# Mutating an antibody Fv against a DUF1828 protein

The target is a DUF1828 domain-containing protein from Pseudomonadota. Its site spans helices, strands and loops, including the N-terminus, and mixes many glutamates with aromatic and aliphatic side chains.

Target sequence: MLELTFFDTTSTPKIISVSEHCYERLAEIGFSKKVDYKNNDLTIEGESYSINSVELTEENRKTLLALIEGERQEELEKIFRQIDENPTIKEIRENLFYVKELTEIYKALKAEGNIYFSYE

The binder is an antibody Fv, made of the variable domains of a heavy chain (HC) and a light chain (LC).

Starting design: VH: QVQLVQSGAEVKKPGASVKVSCKGSGYNFELYGHHWVRQAPGQRLEWIGEIFHEFNNIKYNQKFKGRVTLTVDISASTAYMELSSLRSEDTAVYYCARNAAMDYNGSVKQIWGQGTLVTVSS VL: DVVMTQSPLSLPVTPGEPASISCRSSQSLLLSNGINRLNWYLQKPGQSPQLLIYGGSNRASGVPDRFSGSGSGTDFTLKISRVEAEDVGVYYCMQKGFTSNTFGQGTKVEIK

Predicted starting complex, target first:
């Protein structure tokens, strides 16, 4: 499954499953390249794991939040243009589904308790 | 449309190596992770590993103790699994699979290759 | 290492009747945010495996609603409400770990 996983200070993982489209767009806007992934030792439910992840420093969090905000704004603008062009219900649902995915990711990035992030 | 096509059956002697290929089409190959799974005759499925080239992240089942190497050739849209120091118990069908993915309707699908029979016999 | 144990290992069924397959994990697969890291697969005779259920209870694309997954933590169940001839094959549960994955032994479902 294509997933974004956020880890808090207790290393409790929170998983966001993402669509193929969301996943590819996140890669294109720089989610995979604008922050440095490395193997971090994380304790999950009492067990230690080496997880390919990003530490959510103030700088990394700001970078990722800016990418998500820009993508959300672009997508909402596209939806407004579609409304003027008599879109199908399917087209509207698909675009709103993506905006919902971006919003879930945004909330997870804004949550200060999340200190690591993995993208796989 | 999305497909994984694997290389043909192979017969090997103990101690040799085998390299199985898995060519992906109909998607952006470089952005996805690929799993390898095997099944010996009459046995359970056994996970071998996952290669996620986008993040330089490769995971291996420790059971293989460094005998397996996963690689990709992005220009050929092909993943490879190489297994060295073959033993008769490595006789199995080897499968590749792409990460499961969700469409806009929230429907999740996982694509598998057709399998490659590797026979190890003296 | 996580050990996955399925029962029964062989399940002959009469078409039209229900079937139930149990899967037990040696460690809890339930994350504190409510996600269970367990999938179910079907391998039909002569075919590659196919994903049936992910996250313990969610049906994959194209999977009929006669298939349902339930359970949490260490104990999971796959149910087929009315078995059809096309449901013959071996069913596997799999735990999806952070660094490795583990399949159960498989349950062979066949028409008696």
């Amino acid at each position: 499954m294509l997933e974004l996983t956020f880890f808090d200070t207790t290393s409790t993982p929170k998983i966001i499953s993402v669509s193929e489209h969301c996943y590819e767009r996140l890669a294109e806007i720089g989610f995979s390249k604008k922050v440095d992934y490395k193997n971090n030792d994380l304790t999950i439910e009492g067990e230690s794991y080496s997880i390919n992840s990003v530490e959510l420093t103030e700088e990394n969090r700001k970078t990722l939040l800016a990418l998500i905000e820009g993508e959300r704004q672009e997508e909402l603008e596209k939806i407004f243009r579609q409304i003027d062009e008599n879109p199908t219900i399917k087209e509207i649902r698909e675009n709103l589904f993506y905006v919902k995915e971006l919003t879930e990711i945004y909330k997870a990035l804004k949550a200060e308790g999340n200190i690591y992030f993995s993208y796989e | 449309q999305v497909q994984l096509v694997q290389s043909g059956a192979e017969v090997k002697k103990p101690g040799a190596s085998v390299k199985v290929s898995c060519k992906g089409s109909g998607y952006n190959f470089e952005l996805y992770g690929h799993h390898w799974v095997r099944q010996a005759p009459g046995q359970r499925l056994e996970w071998i590993g996952e290669i996620f080239h986008e993040f330089n992240n490769i995971k291996y089942n420790q059971k293989f103790k460094g005998r397996v190497t996963l690689t990709v050739d992005i220009s050929a849209s092909t993943a490879y699994m190489e297994l060295s120091s073959l033993r008769s118990e490595d006789t199995a069908v080897y499968y590749c699979a792409r990460n499961a993915a969700m469409d806009y309707n929230g429907s999740v699908k996982q694509i598998w290759g057709q399998g490659t029979l590797v026979t190890v016999s003296s | 290492d996580v050990v996955m144990t399925q029962s029964p290992l062989s399940l002959p069924v009469t078409p039209g009747e229900p079937a139930s397959i149990s899967c037990r994990s040696s460690q809890s697969l339930l994350l504190s945010n409510g996600i269970n890291r367990l999938n179910w697969y079907l391998q039909k005779p002569g075919q590659s495996p196919q994903l049936l259920i992910y996250g313990g209870s969610n049906r994959a694309s194209g999977v009929p609603d006669r298939f349902s997954g339930s359970g949490s933590g260490t104990d999971f169940t796959l149910k087929i409400s009315r078995v059809e001839a096309e449901d013959v094959g071996v069913y596997y549960c799999m735990q999806k770990g952070f660094t490795s994955n583990t399949f159960g032994q498989g349950t062979k479902v066949e028409i008696k």

All structures and binding outcomes here are computational predictions, and none comes from an assay. Numbering runs sequentially along each chain, without an antibody scheme. Binder residues carry HC or LC, and residues without either label belong to the target. Each mutant is made from, and compared with, the template, meaning the best design so far.

## HC R98D

HC R98, in CDR-H3, forms a salt bridge with target E20, and aspartate reverses its charge. The mutation is predicted to be neutral, so the starting design remains the template. The aspartate makes no lasting contact, and HC E50 no longer lies near the like-charged target E120. Either the bridge contributes little, or reduced repulsion offsets its loss.

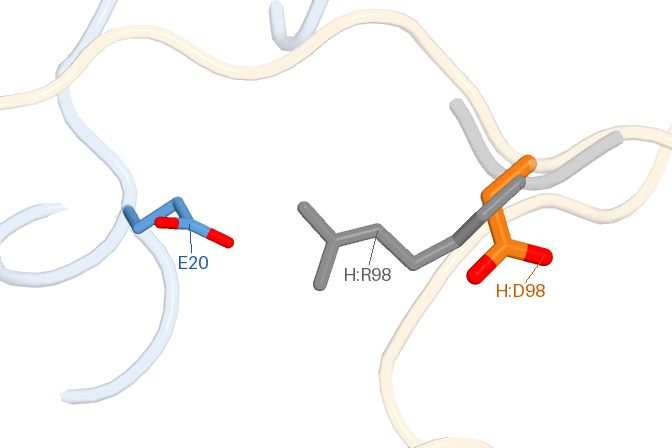
HC R98D beside target E20, with the old side chain in gray, the new one in orange and target residues in blue. Dashes in these pictures mark polar contacts in a single prediction; a bond that most other predictions lack is treated as absent in the text.

## HC L31D and LC T99G

HC L31, in CDR-H1, rests against target E24 and makes a backbone hydrogen bond to Y23. LC T99, in CDR-L3, contacts target Y49. This mutant is a far poorer predicted binder and is discarded.

No reliable bound arrangement emerges, so its contacts are unknown. Aspartate may repel E24, and glycine may loosen CDR-L3, but their effects cannot be separated.

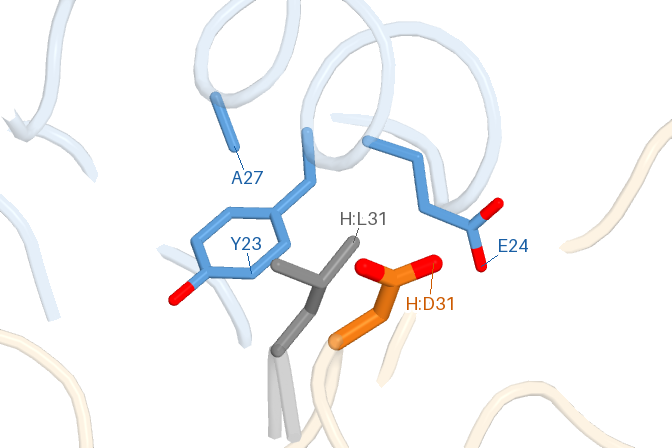
HC L31D laid onto the template's pose, with target Y23, E24 and A27.

## HC E54Q

In CDR-H2, HC E54 touches and hydrogen-bonds to target S32. Glutamine keeps its shape without the charge. Predicted binding is about the same, and the template stands. Both interactions survive, suggesting that an uncharged polar group suffices for this serine.

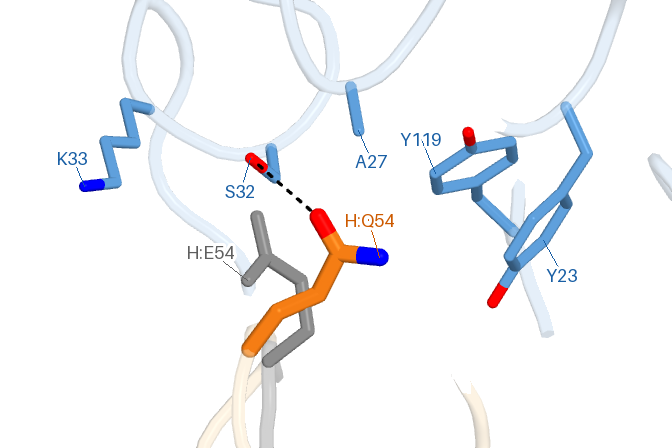
HC E54Q with target Y23, A27, S32, K33 and Y119.

## HC N99R and HC Y104P

Both positions lie in CDR-H3. HC N99 only grazes target M1, L2 and E120, while HC Y104 hydrogen-bonds to H21 and lies against H21 and E94. The pair is predicted to be neutral and is not kept.

Arginine forms a salt bridge with E120, contacts L2 and hydrogen-bonds to the M1 backbone. Proline gives up the tyrosine's contacts and merely brushes F97. A gain and a loss may be cancelling.

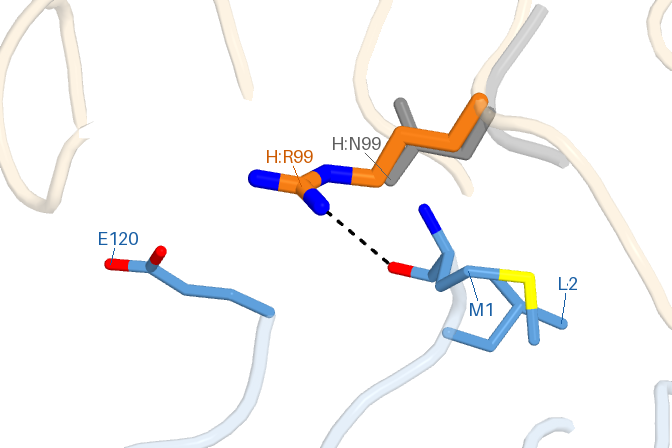
HC N99R with target M1, L2 and E120.

## HC G106V

HC G106, in CDR-H3, scarcely reaches target F97, and valine adds a branched, nonpolar side chain. The mutant is an equivalent predicted binder, so glycine stays. Valine does settle against F97, and LC S32 gains a hydrogen bond to target T12, but these additions apparently count for little.

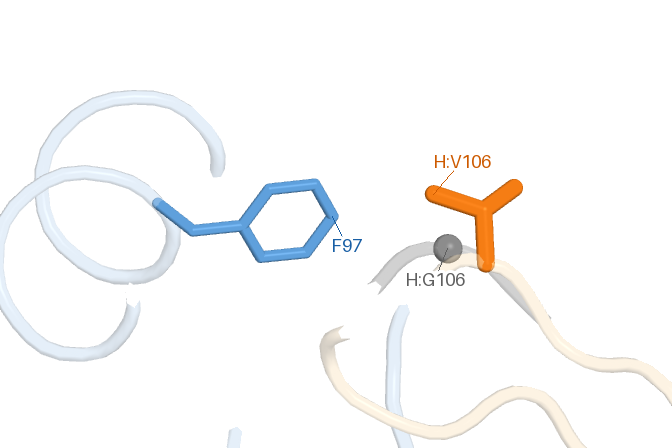
HC G106V beside target F97.

## HC I58T

HC I58, in CDR-H2, has no persistent contact with the target. Substituting the smaller, polar threonine is predicted to stabilize the complex, and this mutant becomes the template.

Threonine makes no persistent contact either. Elsewhere, LC S32 gains hydrogen bonding to the target P13 backbone and LC F98 meets Y49, while HC L31 loses its bond to Y23. Local contacts do not explain the gain, which may reflect a shift in how the Fv sits.

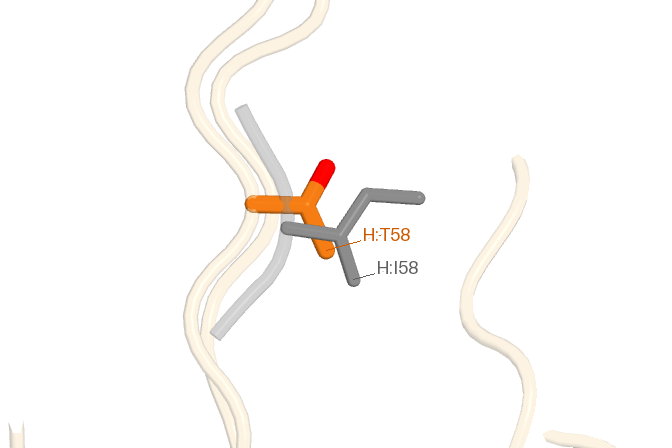
HC I58T, with no target residue close enough to draw.

## HC Y104P

Proline now enters alone, replacing a tyrosine that hydrogen-bonds to target H21 and contacts H21, E94 and F97. The mutant is predicted to bind more weakly, and HC Y104 is retained.

Only the E94 contact remains, so the ring and its hydroxyl probably matter, although proline may also distort the loop. This fits the idea that HC N99R compensates in the earlier pair, though the templates differ.

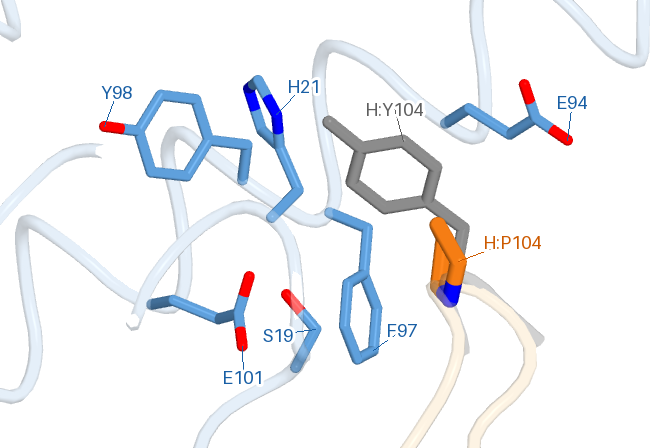
HC Y104P with target S19, H21, E94, F97, Y98 and E101.

## HC A100W and LC L31I

HC A100, in CDR-H3, shares a backbone-to-backbone hydrogen bond with target L2. LC L31, in CDR-L1, leans on target I15. Together the mutations leave predicted binding essentially unchanged, and neither is adopted.

Tryptophan preserves the backbone bond and adds contact with M1, while isoleucine still meets I15. The tolerance plausibly follows from both original interactions surviving.

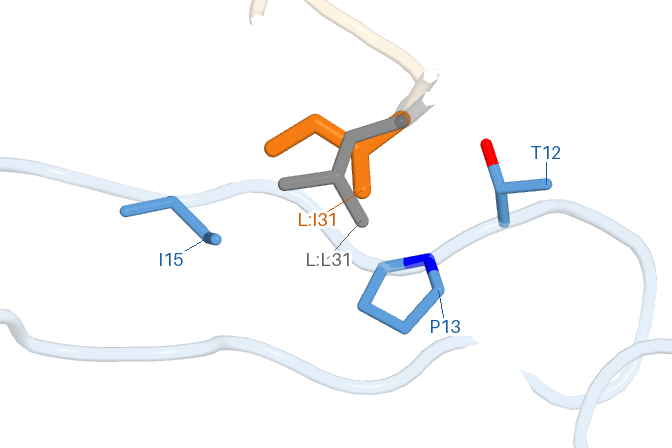
LC L31I with target T12, P13 and I15.

## HC Y32N and HC M102Y

HC Y32, in CDR-H1, contacts target L2, E20 and E24 and hydrogen-bonds to E24. HC M102, in CDR-H3, lies along S17, V18, S19 and F97, its backbone bonded to that of E20. The combination is predicted to be neutral, leaving the template as it is.

Asparagine keeps only the E24 hydrogen bond. Tyrosine preserves the methionine's interactions, reaches M1 and bonds to the S17 backbone, perhaps repaying the packing lost in CDR-H1.

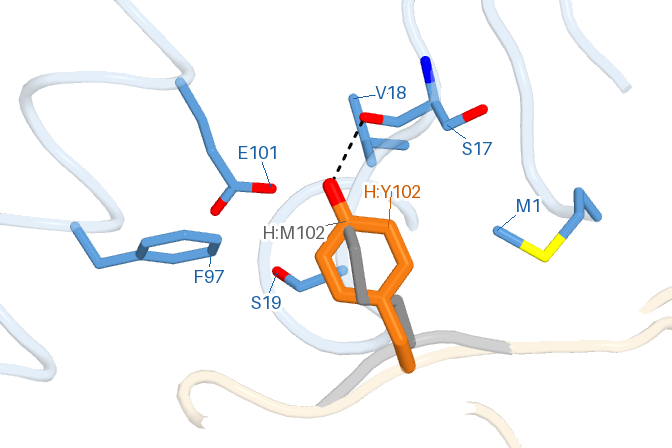
HC M102Y with target M1, S17, V18, S19, F97 and E101.

## HC N56S and LC L31D

HC N56, in CDR-H2, has no regular target partner, whereas LC L31 sits against target I15. These mutations are predicted to destabilize the complex greatly, and both are dropped.

Serine only skims target N52. Aspartate stays against I15, while LC S32, LC N33 and LC F98 lose interactions with P13, K14 and Y49, respectively. A likely cause is the cost of stripping water from a carboxylate beside a nonpolar residue, though the serine may contribute.

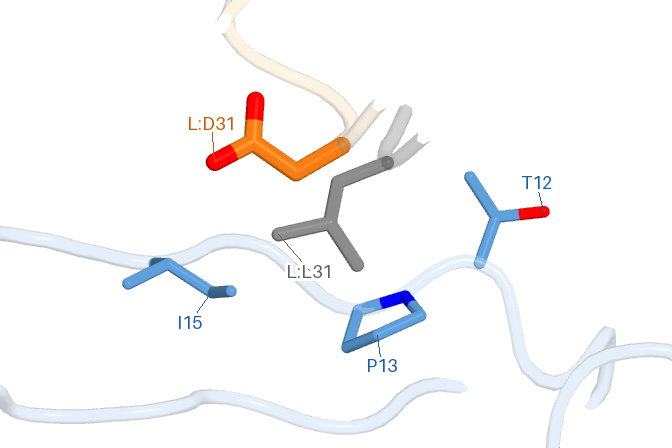
LC L31D with target T12, P13 and I15.

## HC F52N

HC F52, in CDR-H2, presses its ring against target E120. With the smaller, polar asparagine, the mutant is a better predicted binder and takes over as the template.

HC N52 hydrogen-bonds to target Y23. Nearby, HC E54 gains a salt bridge with K33 and HC F55 reaches A27, although HC M102 and LC S32 lose some contacts. An amide probably suits these polar surroundings better than a phenyl ring and may let the loop settle closer.

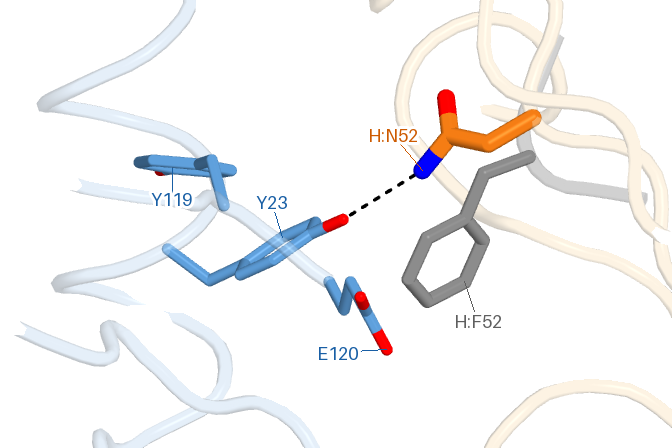
HC F52N with target Y23, Y119 and E120.

## HC N28K and HC A101Y

HC N28, in CDR-H1, touches and hydrogen-bonds to target E24. HC A101, in CDR-H3, fits against L2 and E20. Enlarging both in this way is predicted to be deleterious, so the template is unchanged.

Lysine forms salt bridges with E24 and E28, and tyrosine keeps the alanine's partners, so the contacts offer no clear explanation. Tyrosine may crowd its position, and surface salt bridges often yield little because water competes for the charges.

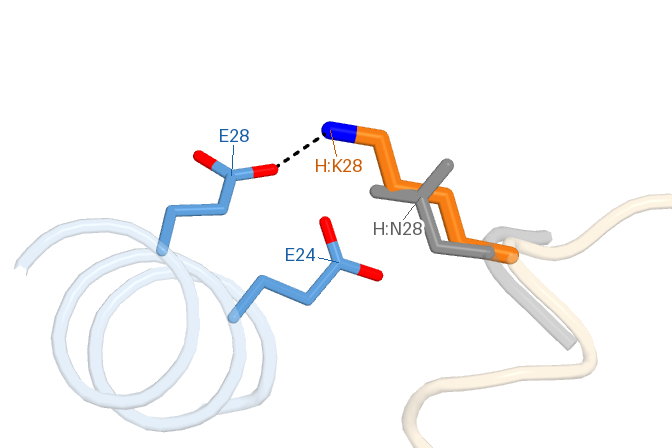
HC N28K with target E24 and E28.

## LC F98Y

LC F98, in CDR-L3, rests on target P13 and I44. Adding a hydroxyl is predicted to be neutral, and phenylalanine stays. Tyrosine keeps both contacts and extends to Y49 and I51, which suggests that the shared ring already does the useful work.

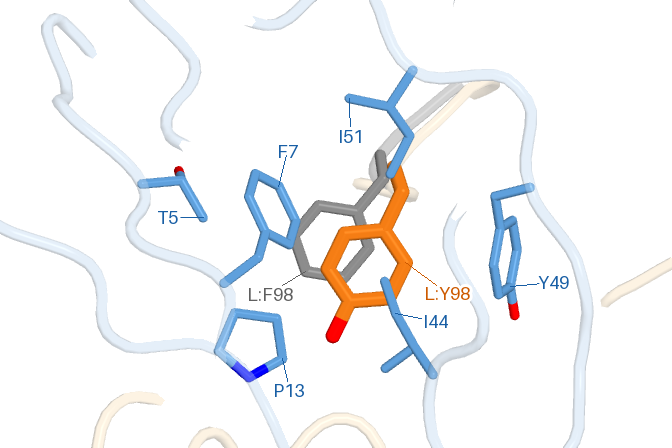
LC F98Y with target T5, F7, P13, I44, Y49 and I51.

## HC E54L

In this template, HC E54 hydrogen-bonds to target S32 and pairs with K33. The leucine mutant is predicted to bind more weakly and is set aside.

Leucine still touches S32 but can make neither polar interaction. Along CDR-H2, HC N52 loses its bond to target Y23, HC F55 leaves A27, and HC N56 loses a backbone bond to target N52. Since glutamine is tolerated in the starting design, hydrogen bonding may matter more here than charge.

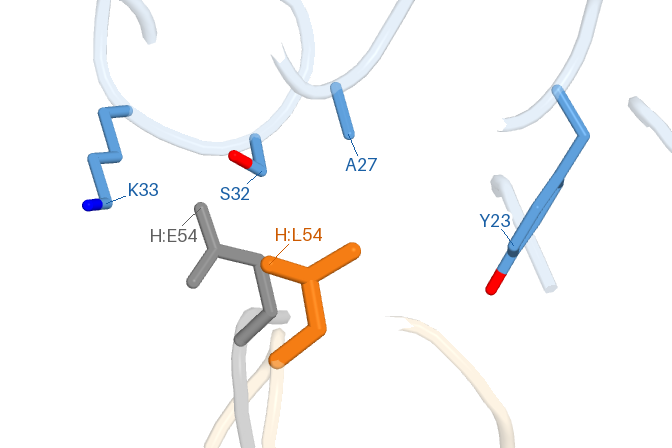
HC E54L with target Y23, A27, S32 and K33.

## HC N28P and HC A101G

Proline replaces the asparagine that hydrogen-bonds to target E24, and glycine removes the methyl group facing L2 and E20. The pair is predicted to be beneficial, and both mutations enter the template.

Proline touches E24 without a hydrogen bond, and glycine hardly reaches L2 or E20. Meanwhile, HC L31 gains contact with A27 and HC Y104 with S19. Proline may stiffen CDR-H1, or glycine may give CDR-H3 room to adjust, but neither can be credited alone.

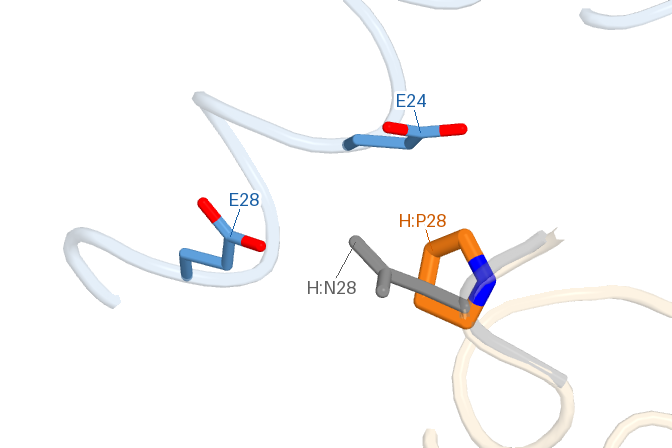
HC N28P with target E24 and E28.

## HC N105S

HC N105, in CDR-H3, makes only glancing contact with target R93. The shorter serine gives a comparable predicted binder and is not carried forward. It has no lasting target contact, so this position probably contributes little.

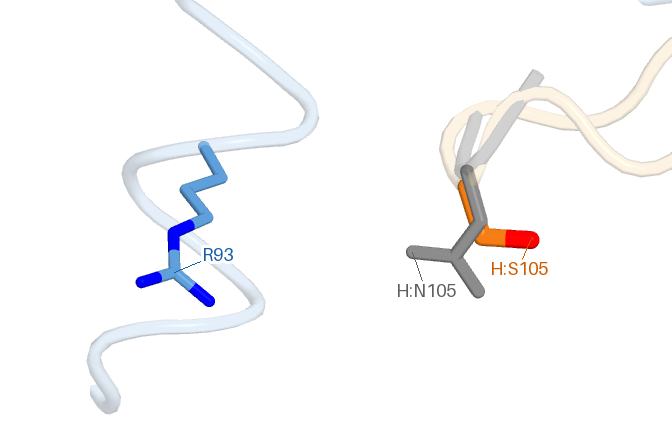
HC N105S beside target R93.

## The final design

The best design carries HC N28P, HC F52N, HC I58T and HC A101G, with the LC unchanged. It is predicted to bind far more tightly than the starting design, and its interface is modelled with confidence.

Final design: VH: QVQLVQSGAEVKKPGASVKVSCKGSGYPFELYGHHWVRQAPGQRLEWIGEINHEFNNTKYNQKFKGRVTLTVDISASTAYMELSSLRSEDTAVYYCARNAGMDYNGSVKQIWGQGTLVTVSS VL: DVVMTQSPLSLPVTPGEPASISCRSSQSLLLSNGINRLNWYLQKPGQSPQLLIYGGSNRASGVPDRFSGSGSGTDFTLKISRVEAEDVGVYYCMQKGFTSNTFGQGTKVEIK

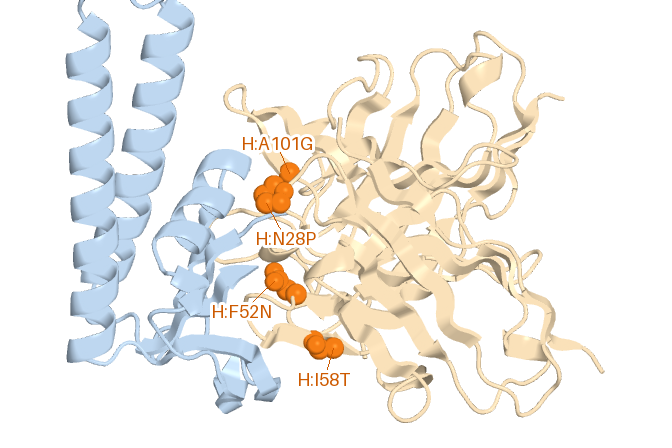
The whole final complex, with the target in pale blue, the binder in pale orange and side chains that differ from the start as orange spheres.

## What this target wants from a binder

The predictions favor a CDR-H3 that bonds backbone to backbone with target L2 and E20, through HC A100 and HC M102, and lays the aromatic HC Y104 against H21, E94 and F97. They also favor proline at HC 28 together with glycine at HC 101.

In CDR-H2, they favor a small polar residue at HC 52 for target Y23, a hydrogen-bonding side chain at HC 54 for target S32, and threonine at HC 58, outside the contact surface. HC F55 packs against the target and HC K59 pairs with E120, but neither is tested by mutation.

On the LC, nonpolar patches appear to want matching partners: leucine or isoleucine at LC 31 for target I15, and an aromatic ring at LC 98 for P13 and I44.

The predictions disfavor leucine at HC 54, proline alone at HC 104, and the bulky pairing of HC N28K with HC A101Y. Both of the largest predicted losses involve replacing an interface leucine with aspartate, at HC 31 or LC 31, although each comes with a second mutation. Extra contacts, even salt bridges to this acidic surface, do not by themselves ensure a better predicted binder.